Q: The target is a putative quinol monooxygenase from Alphaproteobacteria: MFAVTVTFQVDPSQITPFKAAMRINAQSTLTQEEGCRQFDVCTTPERPSEVFLYEIYDNEAAFKSHMTTSHFEAFGQATKGMVISKDVKLFSEVQR

The starting nanobody, numbered sequentially along its chain, is: EVQLVESGGGLVQAGGSLRLSCVASGILSENDLLAWYRQPPGNERDWVATIQGGSISYADSVKGRFTVSRDNAKNTLYLQMNSLEPEDTATYYCWDYNRFIWGQGTLVTVSS

Predicted complex (target, then binder):
């Protein structure tokens, strides 16, 4: 298994449309990508403009294929200009 | 807005080598997830290699033949391609995951 964590800091004026686009992206990824096992979208009221993703893929290649999907491209286009920063970390070992 | 521009593509005979460059118009962070992808004619875009900080990974089809590197002072990502085969024929794209930006691509044609 291959884990990916992403932390977005989002423009506060655009957090609502960002979260709506992210919900679509998460659902499309889970339903259309056989290699995606888990895609959690995490938020907290204390940090209302922060969005955290926890993603699990079959392997690294499955994550890299996610980048070329039409739903990921649509997410990128829909959220253009909304993201202040994006931090990504990759984990090659996952123990459950 | 950062832009990515690939160069170095061309026609090469099988067994040959090429070096691709991807120049960014802005400053790239060491921790940015940067990648090379390629799109063979009539096919979908395939992952080639990824670099983030000191961590580098390759698709199985290019391991041992391709080497990715970066020069932070020049905001440039490189792909050294050795022992080229006709199946390596593709348009090669630079990808910045953090900024969600693809380059325009550079065509590599490997003749048999």
């Amino acid at each position: 298994m291959f884990a990916v964590t992403v932390t977005f800091q989002v423009d506060p004026s655009q957090i609502t449309p960002f979260k709506a686009a992210m919900r679509i992206n998460a659902q499309s990824t889970l339903t259309q990508e056989e290699g995606c096992r888990q895609f959690d979208v995490c938020t907290t009221p204390e940090r209302p403009s922060e969005v955290f993703l926890y993603e699990i893929y079959d392997n690294e290649a499955a994550f890299k294929s996610h980048m070329t999907t039409s739903h990921f491209e649509a997410f990128g286009q829909a959220t253009k200009g909304m993201v202040i920063s994006k931090d990504v970390k990759l984990f090659s070992e996952v123990q459950r | 807005e950062v832009q990515l521009v690939e160069s170095g593509g061309g026609l090469v005979q099988a067994g040959g080598s090429l070096r691709l460059s991807c120049v960014a118009s802005g400053i790239l962070s060491e921790n940015d997830l940067l990648a090379w992808y390629r799109q063979p004619p009539g096919n979908e875009r395939d992952w080639v290699a990824t670099i983030q900080g000191g961590s580098i990974s390759y698709a199985d089809s290019v391991k041992g033949r391709f080497t990715v590197s970066r020069d932070n002072a020049k905001n440039t990502l490189y792909l050294q391609m050795n022992s080229l085969e006709p199946e390596d024929t593709a348009t090669y794209y630079c990808w910045d995951y953090n900024r969600f930006i693809w380059g325009q691509g550079t065509l590599v044609t490997v003749s048999s």

A: All structures and outcomes here are computed predictions, untested by experiment.

Q: The first round mutates the binder with T50L and W95N. T50 in CDR2 touches target K64, and W95 in CDR3 rests on target M67 and F72. With only these differences, would binding remain the same?

A: No, predicted binding drops sharply, and the model cannot place the binder reliably. Losing a large ring from a hydrophobic patch is a plausible cause, though T50L may contribute.

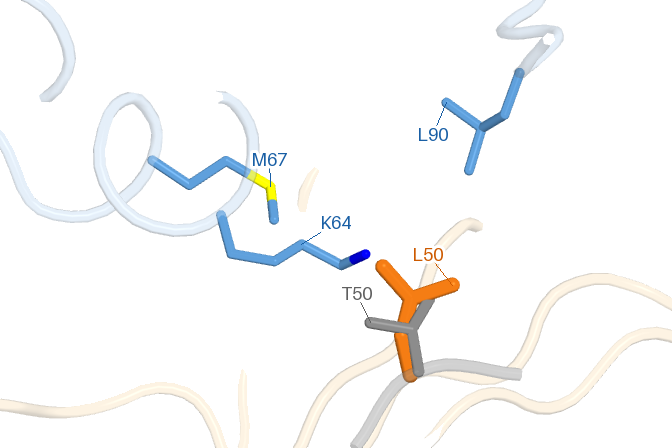
T50L is shown by target K64, M67 and L90, with the old side chain gray, the new one orange and target residues blue. These views use one predicted model apiece and draw its polar contacts as dashes; the text follows the consensus of the predictions, so the two can differ.

Q: L33 in CDR1 contacts target F63, V88 and L90. In CDR3, N98 hydrogen-bonds to the target's K86 backbone, and F100 lies against its F72, E73 and G76. How does a variant with L33I, N98E and F100V fare?

A: It fares far worse in the prediction, with no dependable pose. Valine may be too short to replace the ring, but the three effects cannot be separated.

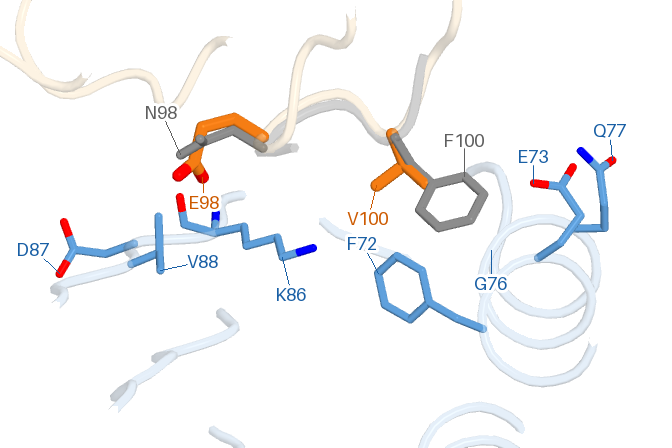
F100V and N98E are overlaid on the parent's pose near target F72, G76 and K86.

Q: Binder L28 in CDR1 has no steady target contact. True or false: L28I would boost affinity.

A: False; predicted affinity stays about level, and the starting design remains the parent. Isoleucine makes no lasting contact either, which probably explains the tolerance.

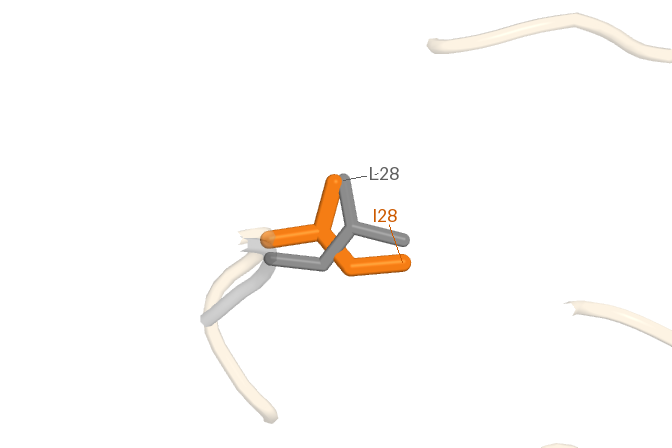
L28I is shown with no target residue close enough to draw.

Q: Next come L33V, Y97M and N98W. Binder Y97 in CDR3 touches target F63, M67, F72, K86 and V88, sharing F63 and V88 with L33 and K86 with N98. How does affinity compare with the parent's?

A: It is predicted to fall far short, and no clear binding mode emerges. Trimming two side chains on one hydrophobic surface may loosen the fit, or the tryptophan may crowd it.

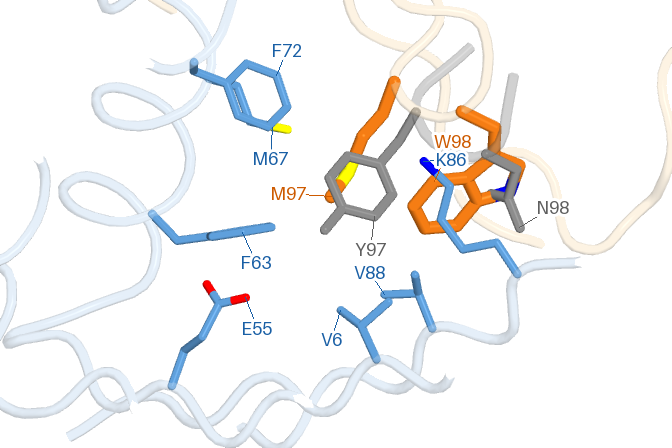
Y97M and N98W appear with target F63, M67, F72 and K86.

Q: L33I and F100E alter the binder's contacts around target L90 and F72, respectively. Is this variant expected to keep, gain or lose binding?

A: It is expected to lose a great deal, and its placement is uncertain. Glutamate near target E73 could be repelled, although L33I, shared with round two, is also suspect.

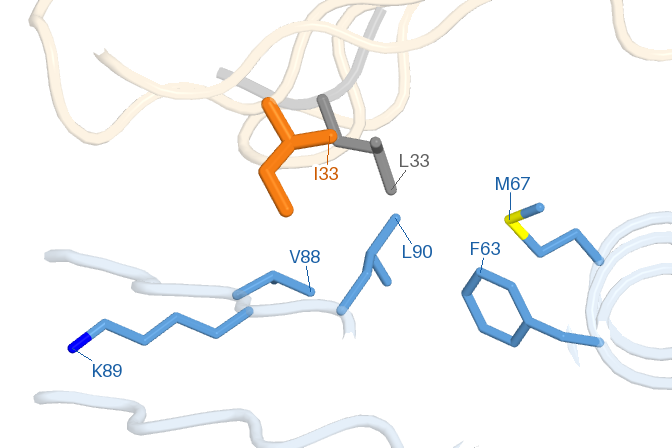
L33I is drawn beside target F63, V88 and L90.

Q: Binder S29 in CDR1 makes no consistent contact. If S29F were the only difference, would binding remain the same?

A: No, computed binding decreases greatly, leaving no reliable pose. The contacts do not explain this.

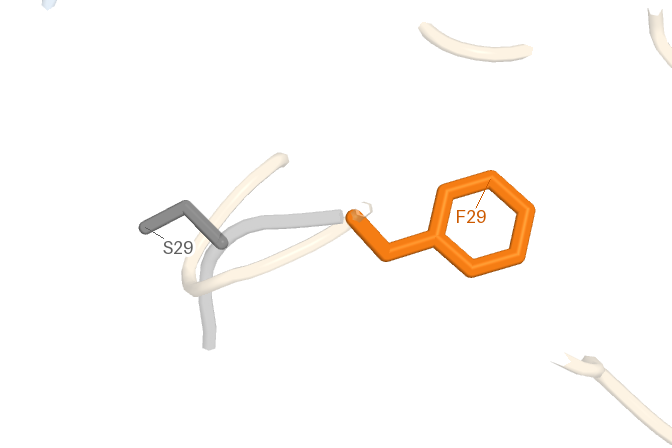
S29F is laid onto the parent's pose, with no target residue near enough to draw.

Q: How does L33R fare, replacing the binder leucine that meets target F63, V88 and L90?

A: Far worse, by prediction, with no settled position on the target. This mutation comes alone, and the likely problem is burying a charge among hydrophobic side chains.

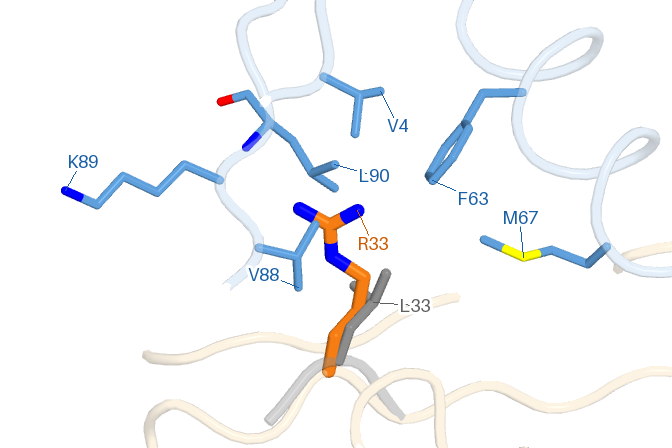
L33R is superimposed on the parent's pose by target F63, V88 and L90.

Q: Binder S57 in CDR2 hydrogen-bonds to target E60, while L33 and F100 touch target F63 and F72, respectively. True or false: L33W, S57E and F100S together would boost affinity.

A: False; modelled affinity goes far down, and the interface is unresolved. Crowding at 33, repulsion from target E60 and lost packing at 100 are all possible.

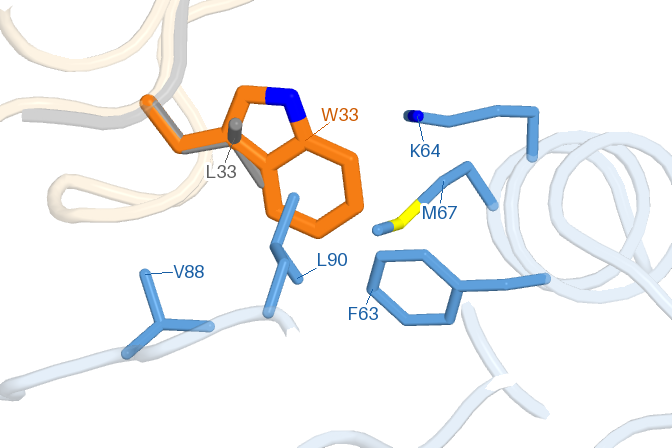
L33W is overlaid on the parent's pose near target F63, M67 and L90.

Q: Binder Q52 in CDR2 hydrogen-bonds to the target's V88 backbone, and Y97 touches that same valine and its hydrophobic neighbors. How does Q52N with Y97Q compare with the parent?

A: Its predicted affinity falls far short, without a trustworthy pose. Asparagine may not reach the backbone, and glutamine may fit the tyrosine's site poorly.

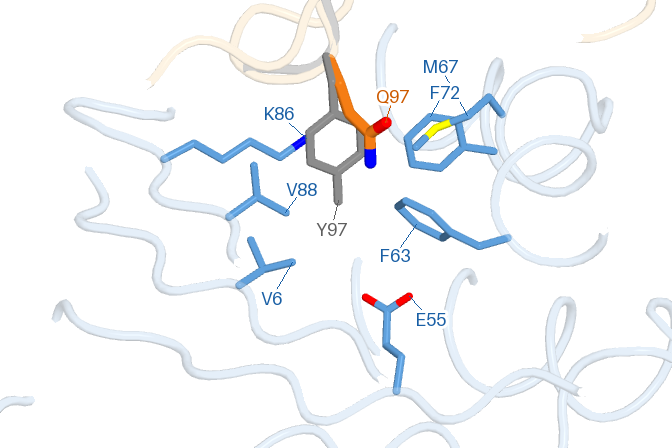
Y97Q is placed on the parent's pose among target F63, M67, F72 and V88.

Q: S57R, Y97W and F100Y enlarge binder residues that contact target E60, M67 and G76, respectively. Should the variant keep, gain or lose binding?

A: It is predicted to lose heavily. Arginine could in principle pair with target E60, but no credible pose supports that. The combined bulk may be too much.

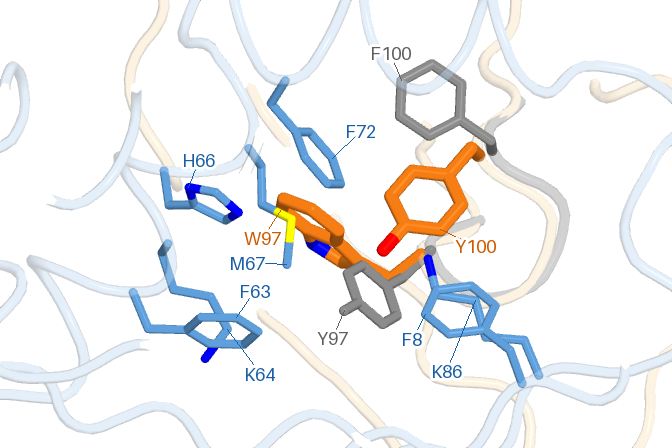
Y97W and F100Y are laid onto the parent's pose near target F63, M67 and F72.

Q: Binder Y97 covers the patch around target M67 and bonds through its backbone to target K86, while R99 in CDR3 has no steady contact. With only Y97N and R99N, would binding remain the same?

A: No, it is predicted to increase, and this becomes the parent. N97 keeps the backbone bond but packs only against target M67. Binder S57 gains a hydrogen bond to target K64, while binder L33 and Y37 lose target V88 and M67, respectively. These contacts hardly explain the gain, and neither mutation can be credited alone.

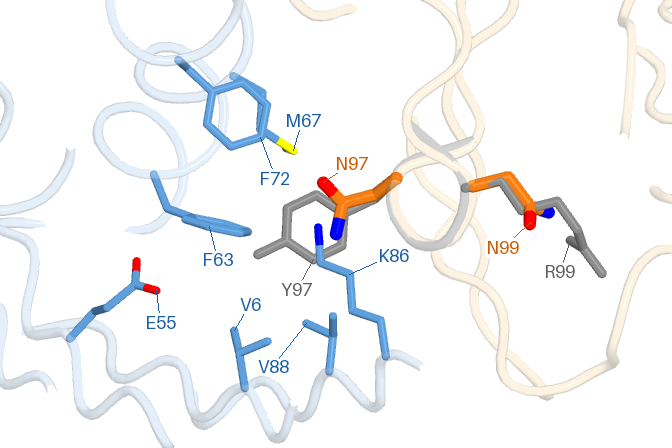
Y97N and R99N are shown with target F63, M67, F72 and K86.

Q: How does N97G fare, removing the binder side chain that now touches target M67?

A: It fares far worse in the model, which finds no convincing pose. Glycine could still make the backbone bond, so lost packing or a floppier CDR3 seems the likelier cause.

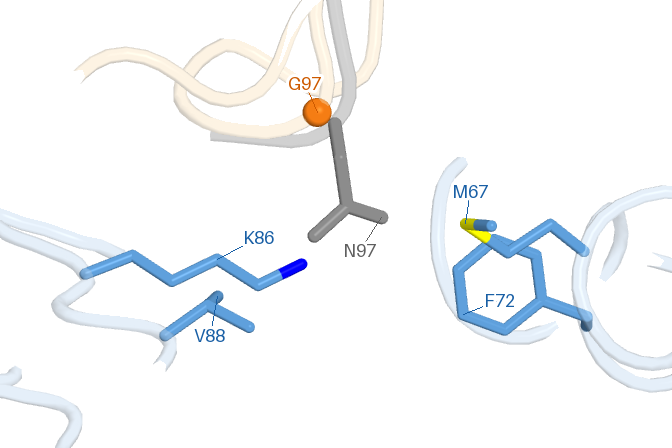
N97G is overlaid on the parent's pose by target M67, F72 and K86.

Q: Binder I56 in CDR2 has no stable contact, and F100 meets target F72, E73 and G76. True or false: I56T with F100M would boost affinity.

A: False; predicted affinity stays about level, so the parent is unchanged. T56 makes no steady contact, and M100 lies against target F72 and F75. Binder W102 picks up target T68, while N97 loses target M67. The gains and losses may cancel.

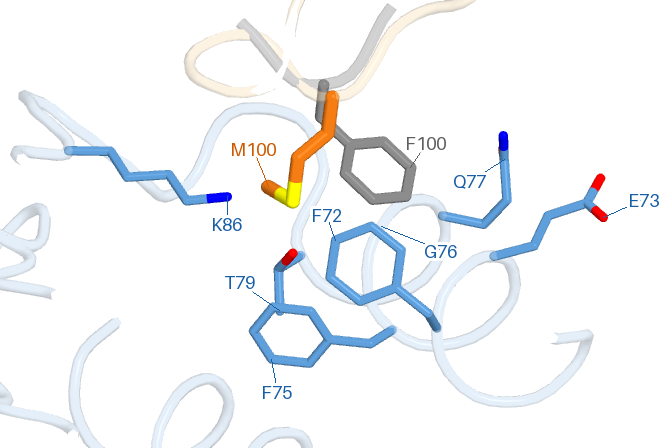
F100M is drawn beside target F72, E73, F75 and G76.

Q: Binder L33 now touches only target L90, and F100 still sits by target F72. How does L33Q with F100W compare with the parent?

A: It falls short in predicted affinity. W100 adds target F75 to the old contacts, and binder N97 gains a hydrogen bond to target K86, but Q33 only grazes its surroundings. Poor packing by a polar residue at 33 may outweigh those additions.

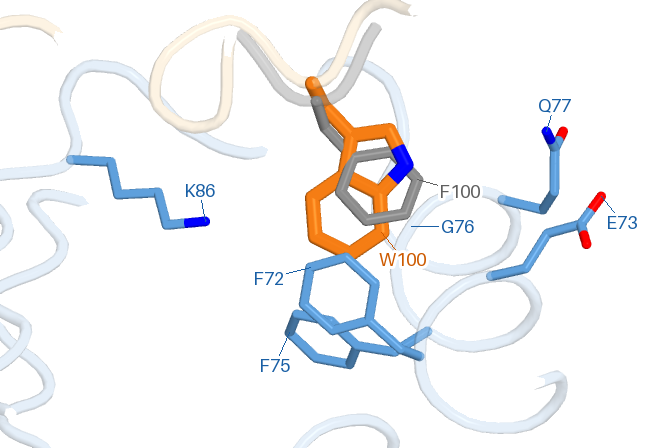
F100W appears with target F72, E73, F75 and G76.

Q: Now take I56T, N97Y and F100M. Binder I56 lacks a steady partner, N97 touches target M67, and F100 meets the helix around target F72. Is binding kept, gained or lost?

A: A gain is predicted, making this the parent. Y97 again spans target F63, M67, F72, K86 and V88, and M100 touches target F72, F75 and G76. Binder Y37 regains target M67 and W102 reaches target T68, though S57 loses its bond to target K64. Only N97Y separates this from round thirteen, so tyrosine helps in this background, probably by covering more hydrophobic surface. That hints that R99N helped in round eleven, without proving it.

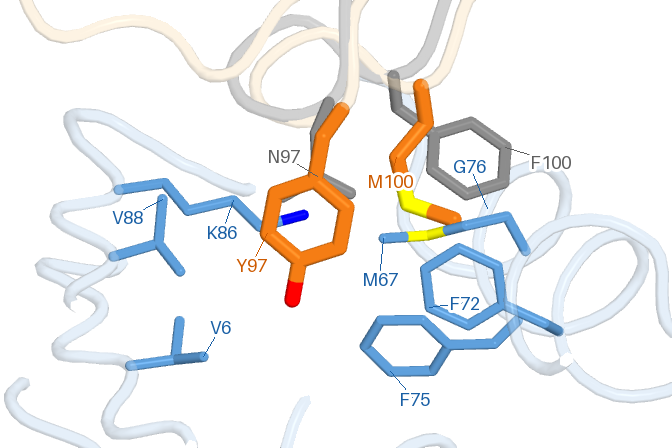
N97Y and F100M are shown near target M67, F72, F75 and K86.

Q: Binder S57 bonds to target E60, Y97 covers the patch around target F63, and N98 bonds to the target's K86 backbone. With S57H, Y97F and N98W, would binding remain the same?

A: No, modelled binding decreases steeply, and the new contacts are uncertain. Bulky rings at 57 and 98 may disrupt both hydrogen bonds, and the missing tyrosine hydroxyl could matter too.

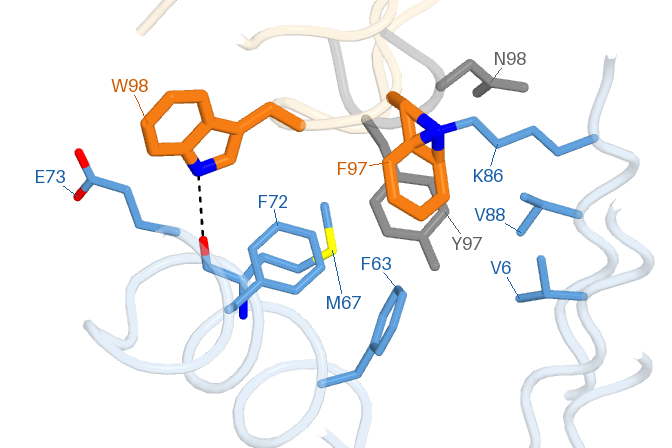
Y97F and N98W are drawn with target F63, M67, F72 and K86.

Q: In this parent, binder T50 both touches and hydrogen-bonds to target K64. How does T50S fare?

A: It fares better in the prediction and is carried forward. Serine keeps the hydrogen bond without the packing, and binder L33 regains target F63. Removing a methyl group may let the surfaces settle together.

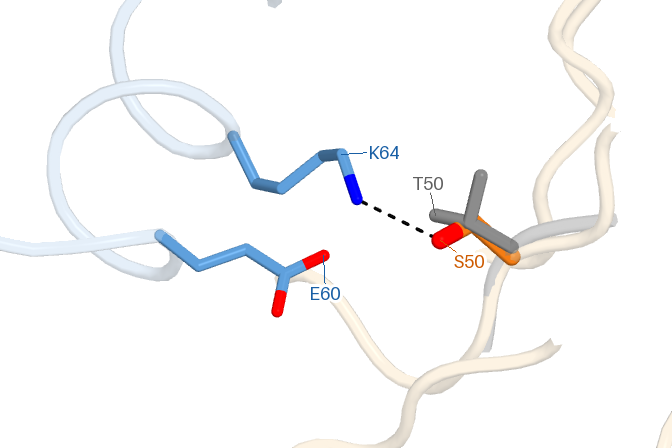
T50S is shown beside target E60 and K64.

Q: Binder L33 rests on target F63 and L90, and S50 bonds to target K64. True or false: L33Q with S50T would boost affinity.

A: False; predicted affinity drops greatly, with no reliable placement. S50T undoes a favorable mutation, and glutamine probably suits the hydrophobic site poorly.

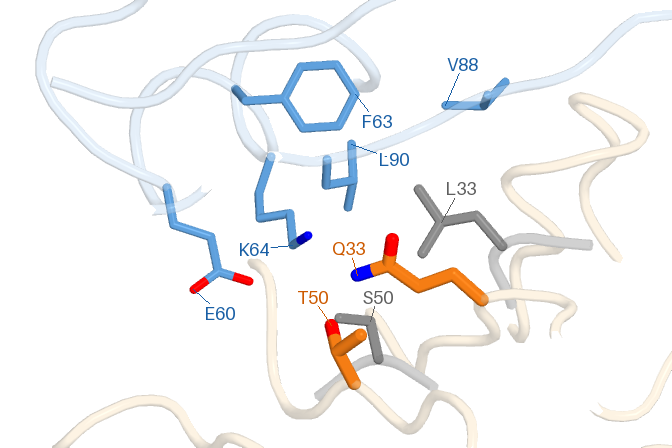
L33Q and S50T appear with target F63, K64 and L90.

Q: Which design is best overall?

A: The round seventeen design, carrying T50S, I56T, R99N and F100M. It has a confidently modelled interface and is predicted to bind far better than the start: EVQLVESGGGLVQAGGSLRLSCVASGILSENDLLAWYRQPPGNERDWVASIQGGSTSYADSVKGRFTVSRDNAKNTLYLQMNSLEPEDTATYYCWDYNNMIWGQGTLVTVSS

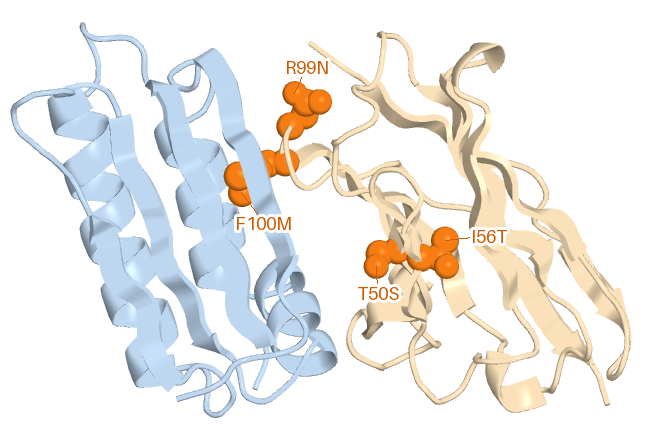
The whole complex shows the target in pale blue and the binder in pale orange, with side chains that differ from the start as orange spheres.

Q: What does this target want from a binder?

A: The predictions favor hydrophobic cover for the target's helical F63, M67, F72 and F75 and its strand residues V88 and L90, supplied by binder L33, W95, Y97 and M100. Leucine is the safest choice at 33, since every variant replacing it fares worse, although only arginine is tried alone. Position 97 accepts asparagine but prefers tyrosine alongside T56 and M100, and 100 suits methionine or phenylalanine.

Around that core, they favor neutral hydrogen-bonding side chains: serines at 50 and 57 for target K64 and E60, and Q52 and N98 for the target's strand backbone. Binder framework residues Y37, R45, W47 and W102 line the target helix from E60 to T68, though none is varied.

The predictions argue against arginine at 33, glycine at 97 and phenylalanine at 29. Less certainly, because the mutations come in combinations, they also disfavor small or charged residues at 100 and bulky or charged ones at 57 and 98.